Interviewer: What is the target, and where does the binder sit?

Designer: The target is methylated-DNA--protein-cysteine methyltransferase, a DNA repair protein, here from weevils (Curculionoidea). Our 67-residue minibinder is modelled against a site of helices and loops, with aromatic and positively charged side chains. All structures and changes in binding come from computation, not measurement.

Interviewer: The target sequence is: MNLLDMEISSTRTIAKTDKYCEQTITYFCKESPLGKYFSAFYGDELCYLKFYDTDYQNCLGHLQKLYPDANLCSNNNFEIPPKLKILLKGSDFDVKVWKELLNIKKGKTLSYSDVAISIGNPKSVRAVGNAVGRNNIVYIVPCHRVIQKAGTLGGFGCGPHKKLKMLSYEGVNL

The binder starts as: MKLEDLTPKQQDDLEEAAADYMHDEGIVEEVDPEDDEISEEAFEAIVKSFVREYLGGDLETFVEWIQ

In silico complex, binder last:
Amino acid sequence: MNLLDMEISSTRTIAKTDKYCEQTITYFCKESPLGKYFSAFYGDELCYLKFYDTDYQNCLGHLQKLYPDANLCSNNNFEIPPKLKILLKGSDFDVKVWKELLNIKKGKTLSYSDVAISIGNPKSVRAVGNAVGRNNIVYIVPCHRVIQKAGTLGGFGCGPHKKLKMLSYEGVNL
Amino acid sequence: MKLEDLTPKQQDDLEEAAADYMHDEGIVEEVDPEDDEISEEAFEAIVKSFVREYLGGDLETFVEWIQ
Repeated sequence: MNLLDMEISSTRTIAKTDKYCEQTITYFCKESPLGKYFSAFYGDELCYLKFYDTDYQNCLGHLQKLYPDANLCSNNNFEIPPKLKILLKGSDFDVKVWKELLNIKKGKTLSYSDVAISIGNPKSVRAVGNAVGRNNIVYIVPCHRVIQKAGTLGGFGCGPHKKLKMLSYEGVNL
Repeated sequence: MKLEDLTPKQQDDLEEAAADYMHDEGIVEEVDPEDDEISEEAFEAIVKSFVREYLGGDLETFVEWIQ
């Protein structure tokens, strides 16, 4: 089963400043229809997923920074658990944003303003954008389903293609 | 033209476009963990980068583009 097609069975959160457990973090790289990705599990909980072009070392360095006391082990034969549990590590605001992203169903999108309103901070579009960018579990926490308002998307839709590729994979036309 | 010259709607549209630009480019500003806000200086830098890189111009270019 492709990790990117799994449904989330549970979500756990830890604060950015919380002390770390003595857990092994197992990381691996895989190919997918969306490109190469680097992924990591904190025990049996998915805690990291990002796409890379040529070298995963930036992803590994970032993972080490996020979990400085964890034991990081490579295992490209890691058996993905049958139920997908995810671990979100971030500030209270980041977690609010990411949880709202999780409510956006495949095939649907929200604007950054929509997300800001839903979490009670309608004037925090800048902060929402930054929090969406801080997502460490790309695609599974569906940051690609947040797009600028349709009126501002007029002739602009020629930006970087990563988001568009993910939306197209899900059957969304912009 | 300056950011303060924009109408409230133009400002909202700019903030939406800039947020999308940050996400698409992988631009993440480090913020104080306690407030999670982007400084005005950082936001202005992001806006300048956005209008230069995507629109090849300035704020007047953006205003014309969203019409």

Each trial is compared with the parent sequence, the best binder so far. Binder Glu16, in helix 1, hydrogen-bonds to the backbone of target Tyr112, Ser113 and Lys149, and to the Ser113 side chain. What does p.Glu16Asn do?

Designer: Predicted affinity decreases, and the model cannot place the binder reliably. Asparagine is shorter and uncharged, so it probably cannot reproduce glutamate's network of hydrogen bonds.

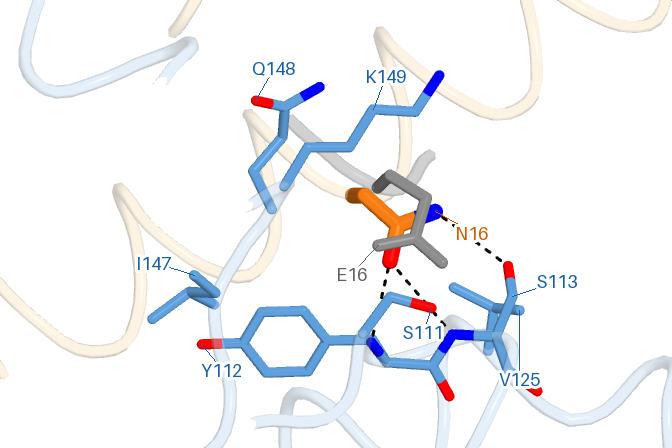
Binder p.Glu16Asn, with the old side chain gray, the new one orange and target residues, including Tyr112, Ser113 and Lys149, blue. Only one of the repeated predictions is pictured each time, with dashes for its possible hydrogen bonds; the description keeps to bonds found in a majority of the models.

Interviewer: Binder loop residue Asp36 hydrogen-bonds to target Ser91 and touches Phe93, close to Asp94. Binder Trp65, in helix 3, rests against target Gly155 and Phe156. What about p.Asp36Pro + p.Trp65Tyr?

Designer: The modelled interface improves greatly, and both enter the parent sequence. Pro36 keeps the Phe93 contact, Tyr65 meets target Leu153, and binder Tyr54 leaves target Gly159. Proline may relieve repulsion from Asp94 and stiffen the loop, but neither substitution can be credited alone.

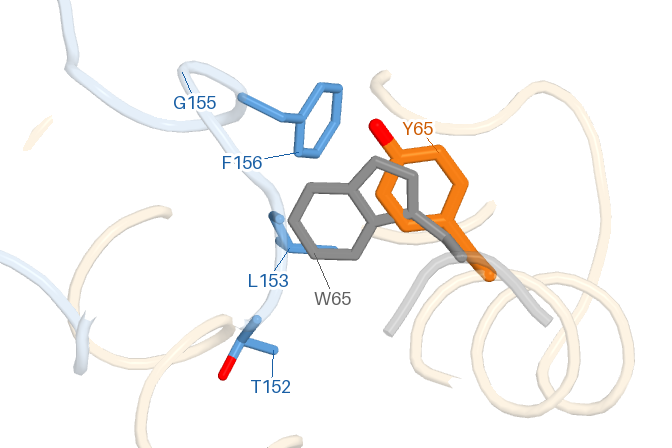
Binder p.Trp65Tyr beside target Leu153, Gly155 and Phe156.

Interviewer: In helix 1, binder Glu15 lies against target Val125 and forms a salt bridge with Arg126. How does p.Glu15Lys fare?

Designer: Predicted affinity is much lower, with no dependable bound arrangement. Reversing the charge probably turns attraction to Arg126 into repulsion.

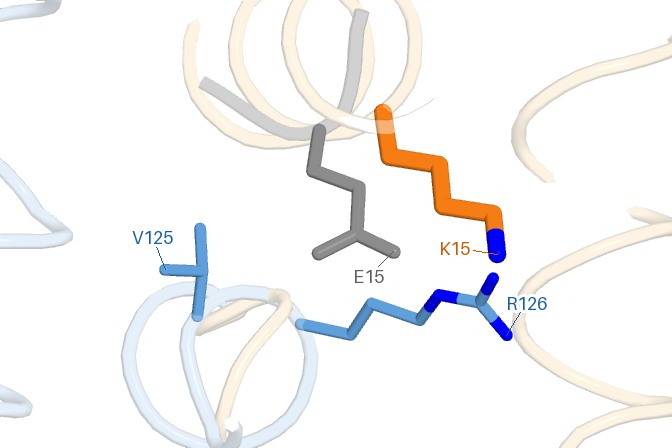
Binder p.Glu15Lys, overlaid on the parent's pose, beside target Val125 and Arg126.

Interviewer: Binder Pro36 sits against target Phe93. What happens with p.Pro36Phe?

Designer: That variant is far less likely to bind, by the model, and its placement is uncertain. Phenylalanine may be too bulky here, or the loop may need proline's rigidity.

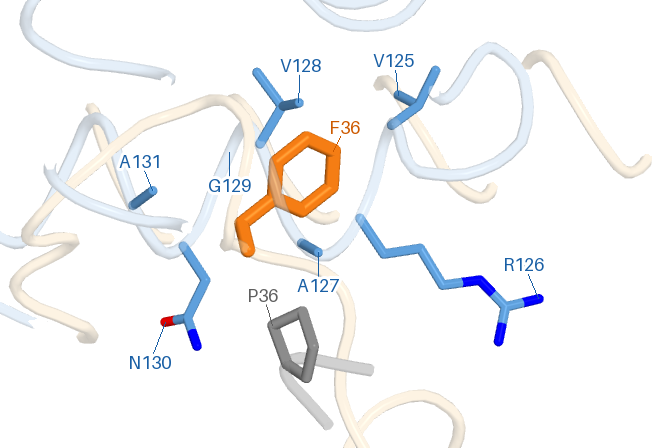
Binder p.Pro36Phe, overlaid on the parent's pose, near target Arg126, Ala127 and Asn130.

Interviewer: Binder Ile38, in the loop, contacts target Arg126 and Asn130, while binder Phe43, in helix 2, also meets Arg126. What of p.Ile38Leu + p.Phe43Trp?

Designer: Predicted affinity decreases sharply. No trustworthy pose emerges to assign blame, though reshaping two neighbours of one arginine at once may disturb their fit.

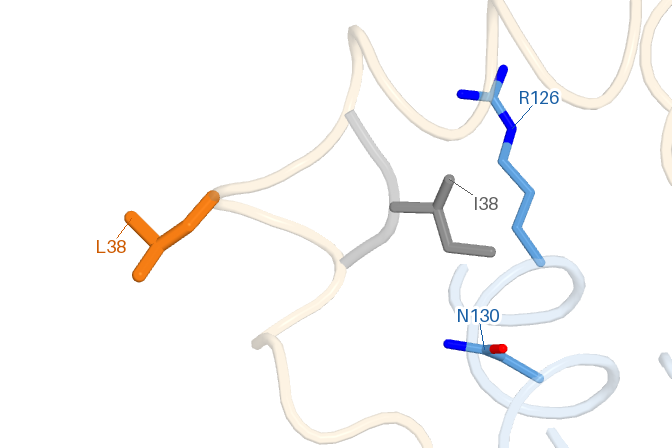
Binder p.Ile38Leu, overlaid on the parent's pose, beside target Arg126 and Asn130.

Interviewer: Binder Asp20, in helix 1, hydrogen-bonds to target Tyr112 and Gln148 and pairs with Lys163. Binder Ile66, in helix 3, grazes target Leu153. What follows from p.Asp20Asn + p.Ile66Arg?

Designer: The modelled interface deteriorates severely, leaving the binder's position unresolved. Neutral asparagine cannot keep the salt bridge, which is a plausible cause, but the new arginine may contribute.

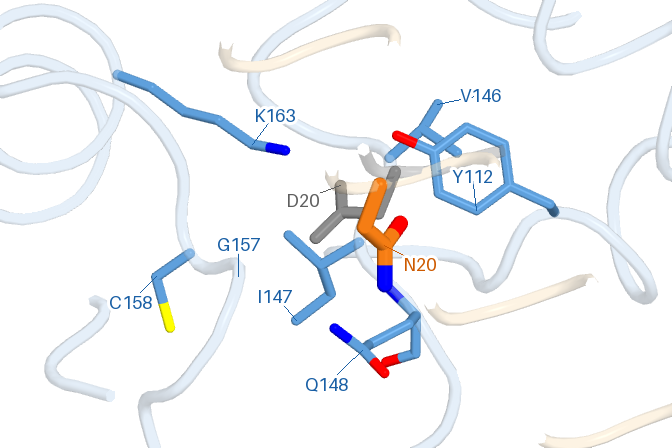
Binder p.Asp20Asn, overlaid on the parent's pose, among target Tyr112, Gln148 and Lys163.

Interviewer: Binder Glu16 still bonds to target Tyr112, Ser113 and Lys149. How about p.Glu16Ser?

Designer: Predicted affinity is far lower, and the model finds no convincing placement. Serine can hydrogen-bond, as asparagine can, so both results suggest that glutamate's reach, charge or both matter.

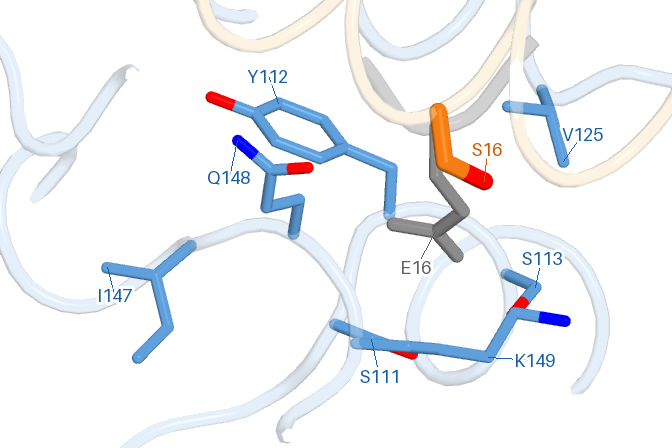
Binder p.Glu16Ser, overlaid on the parent's pose, near target Tyr112, Ser113 and Lys149.

Interviewer: Binder loop residue Glu29 hydrogen-bonds through its backbone to target Asn130 and Arg134. What does p.Glu29Val do?

Designer: Predicted affinity increases, and Val29 joins the parent sequence. Both backbone bonds persist, although binder Glu16 loses its packing against target Gln148. The contacts don't explain the gain; perhaps branched valine favors a backbone shape suited to those bonds.

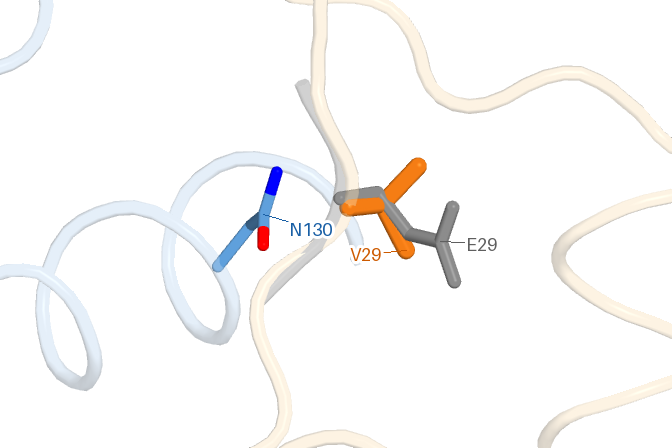
Binder p.Glu29Val beside target Asn130.

Interviewer: In helix 2, binder Glu40 makes a salt bridge with target Arg126. What is the result of p.Glu40Tyr?

Designer: The modelled interface deteriorates. Tyr40 finds no lasting partner, and the lost charge pair apparently outweighs a new contact between binder Tyr54 and target Phe156.

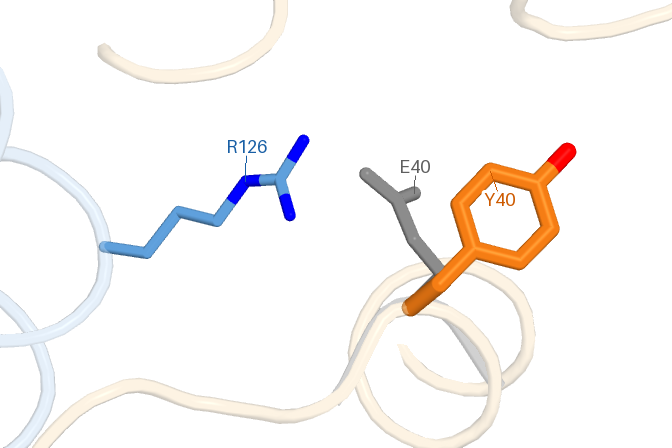
Binder p.Glu40Tyr with target Arg126.

Interviewer: Leu3, in the binder's opening loop, has no stable contact with the target. And p.Leu3Phe?

Designer: Predicted affinity is higher, so the parent sequence takes Phe3. It only brushes target Arg126. Aromatic rings can interact favorably with arginine, but so faint a contact leaves the reason uncertain.

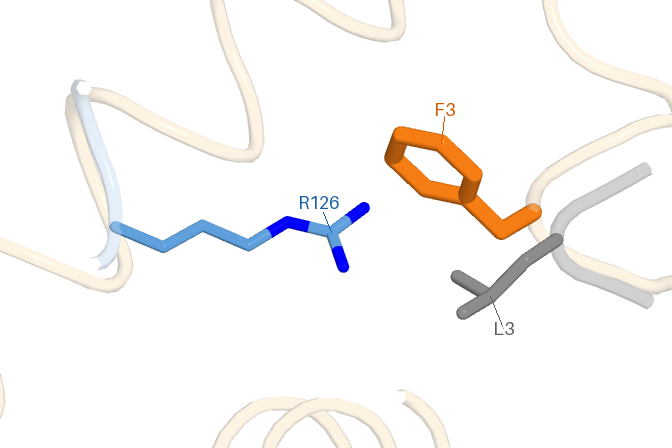
Binder p.Leu3Phe with target Arg126.

Interviewer: Binder Ile38 touches target Arg126 and Asn130. What does p.Ile38Leu do alone?

Designer: Predicted affinity is about the same, and Ile38 stays. Leucine keeps the Asn130 contact but loses Arg126, suggesting some tolerance for a differently branched hydrophobic residue.

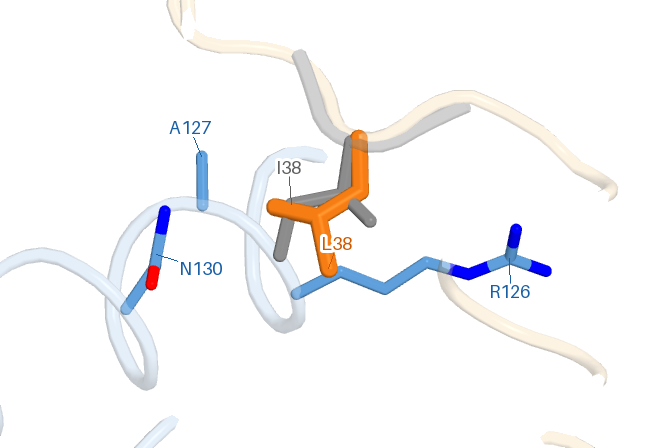
Binder p.Ile38Leu near target Arg126, Ala127 and Asn130.

Interviewer: Binder Asp13, in helix 1, rests on target Thr152. How does p.Asp13Pro fare?

Designer: The modelled interface is about as good as before, and Asp13 stays. Pro13 touches target Thr152 and Leu153, binder Phe50 and Tyr54 reach target Gly157, and binder Glu15 loses target Val125. Proline often strains helices, so gains and costs may cancel.

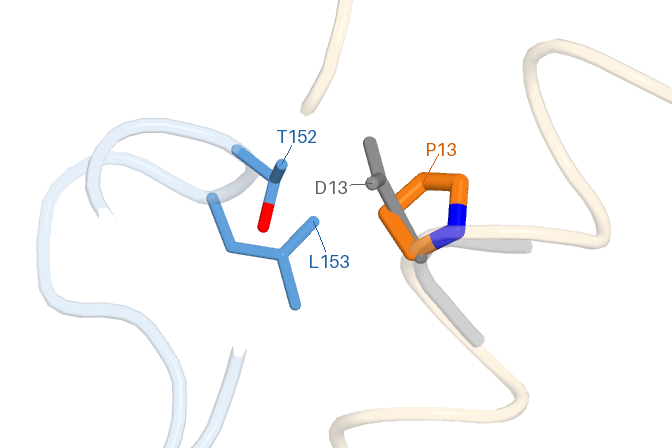
Binder p.Asp13Pro beside target Thr152 and Leu153.

Interviewer: Binder Asp12, in helix 1, has no persistent target contact, while binder Phe62, in helix 3, lies against target Phe156. What about p.Asp12Gly + p.Phe62Lys?

Designer: By the model, this variant is much less likely to bind. The binder shifts, neither new residue holds a target contact, and binder Phe50 and Leu55 also lose Phe156. Lysine probably disrupts that hydrophobic cluster, though glycine could also loosen helix 1.

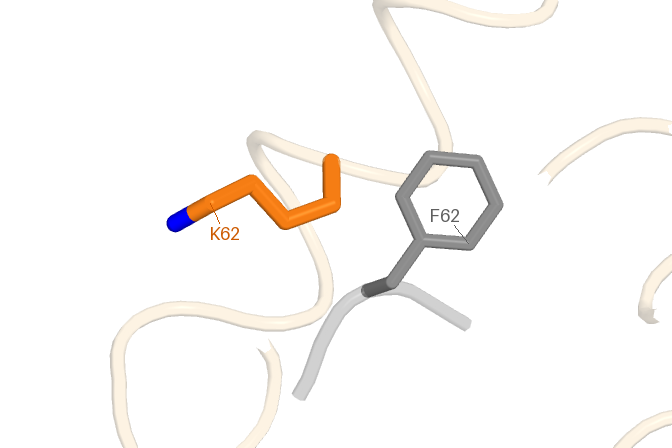
Binder p.Phe62Lys, with the old binder overlaid on the variant's pose.

Interviewer: Binder Phe43 leans on target Arg126. What happens with p.Phe43Trp alone?

Designer: Predicted affinity hardly changes, and Phe43 stays. Tryptophan keeps the contact, so either ring seems to serve. This and p.Ile38Leu are each tolerated singly; their poor showing together may reflect the combination or the earlier parent sequence.

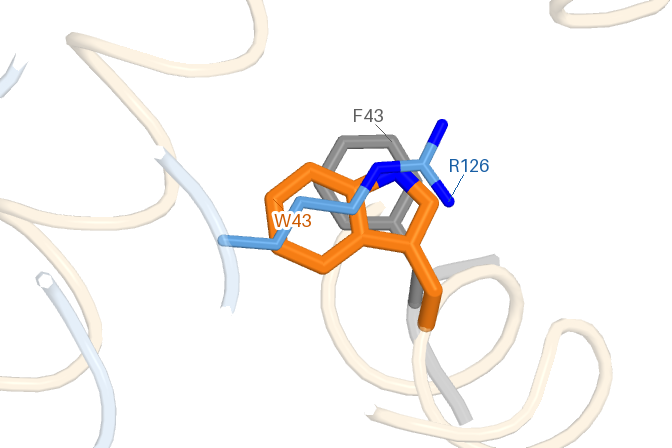
Binder p.Phe43Trp beside target Arg126.

Interviewer: Binder His23, in helix 1, hydrogen-bonds to target Tyr112 and nestles against Val132 and Cys143. What does p.His23Ile do?

Designer: The modelled interface deteriorates greatly. Ile23 touches Tyr112 and Val132, but the hydrogen bond and the Cys143 contact are gone. This spot seems to suit a flat, polar ring better than a branched hydrocarbon.

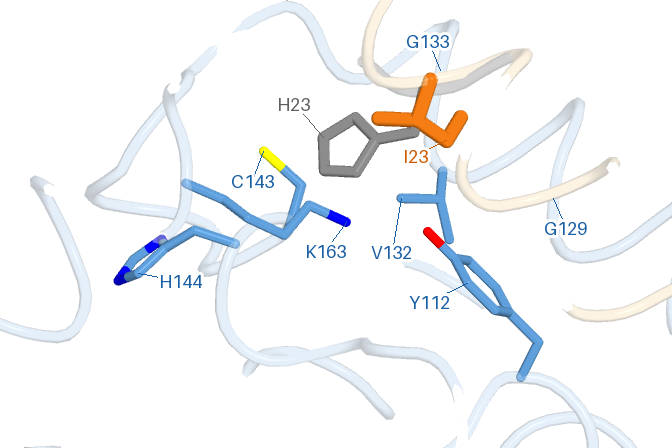
Binder p.His23Ile among target Tyr112, Val132 and Cys143.

Interviewer: Binder Glu25, in helix 1, now has no regular target partner, and binder loop residue Glu30 skims target Lys16. What of p.Glu25Asp + p.Glu30Asp?

Designer: Predicted affinity is essentially unchanged, and neither is kept. Asp25 grazes target Cys158 and Gly159, while Asp30 holds no target contact. Binder Met22 and His23 gain packing, but binder Glu16 loses its bond to target Tyr112. Shortening peripheral side chains while keeping their charge probably matters little.

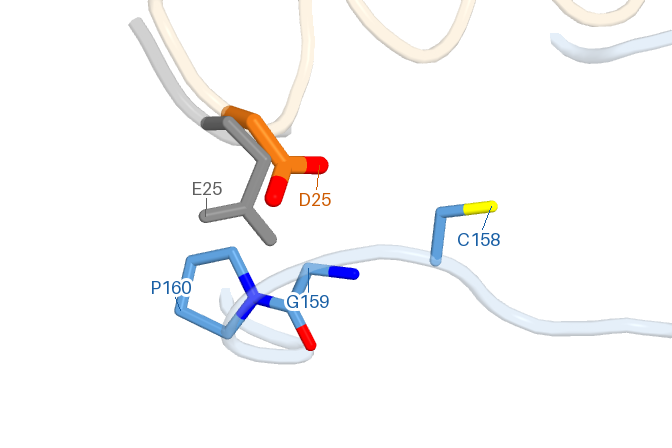
Binder p.Glu25Asp near target Cys158, Gly159 and Pro160.

Interviewer: Binder Glu40 still pairs with target Arg126. With Phe3 in the parent sequence, how does p.Glu40Tyr fare?

Designer: Predicted affinity decreases steeply. Tyr40 again makes no sustained contact, though binder His23 gains packing against target Tyr112. Losses in both backgrounds point to the salt bridge's value.

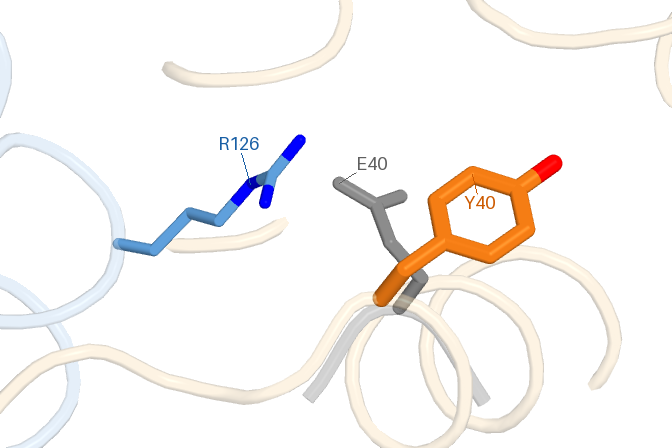
Binder p.Glu40Tyr with target Arg126.

Interviewer: Binder Asp12 lacks a stable target contact, and neighbouring Asp13 touches target Thr152. What comes of p.Asp12Leu + p.Asp13Phe?

Designer: Predicted affinity is lower. Leu12 meets target Val125, and Phe13 brushes target Gln148. Binder Phe3 settles against target Arg126, and binder His23 switches its hydrogen bond from target Tyr112 to Lys163. Binder Glu16 and Asp20 lose bonds to target Tyr112 and Gln148, respectively. The added packing may come at the expense of that polar network, though which substitution is responsible is unclear.

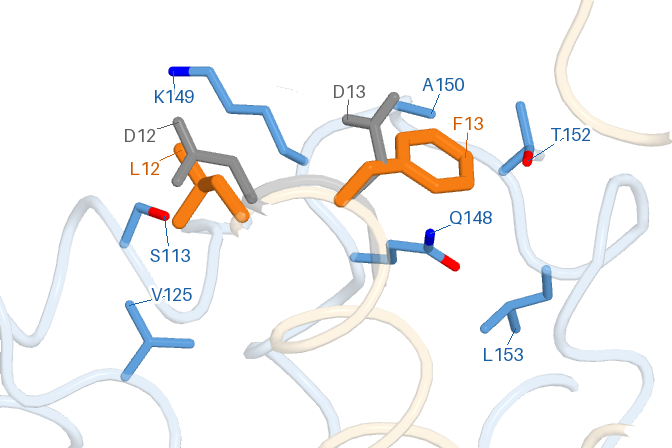
Binder p.Asp12Leu + p.Asp13Phe near target Val125, Gln148 and Thr152.

Interviewer: Which design is best overall?

Designer: The one carrying p.Leu3Phe + p.Glu29Val + p.Asp36Pro + p.Trp65Tyr, whose predicted affinity is far higher than the starting binder's and whose interface is modelled with confidence. Its sequence is: MKFEDLTPKQQDDLEEAAADYMHDEGIVVEVDPEDPEISEEAFEAIVKSFVREYLGGDLETFVEYIQ

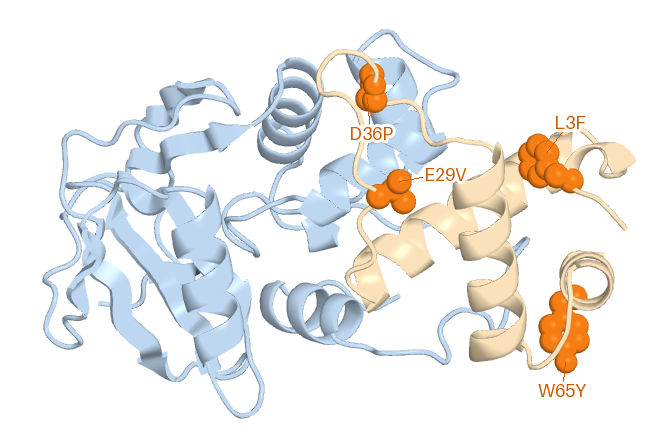
The final complex, with the target pale blue, the binder pale orange and side chains that differ from the start as orange spheres.

Interviewer: What does this target want from a binder?

Designer: The predictions favor a polar network from binder helix 1 around target Tyr112: a long, acidic Glu16, a hydrogen-bonding His23 and probably an acidic Asp20 facing target Lys163. Around target Arg126, they favor binder acids at 15 and 40, a hydrophobic residue at 38 and an aromatic ring at 43. Target Phe156 takes a hydrophobic cluster of binder Phe50, Leu55, Phe62 and Tyr65. In the binder's loops, the predictions favor Phe3, Val29 and a compact Pro36 against target Phe93, although proline's gain comes paired with Tyr65.

They argue against shorter neutral residues at binder position 16, a positive charge at 15, isoleucine at 23, a bulky ring at 36 and giving up the salt bridge at 40. Less certainly, because these come from paired substitutions, they disfavor neutralizing position 20, putting a charge at 62, enlarging both 12 and 13, and reshaping 38 and 43 together.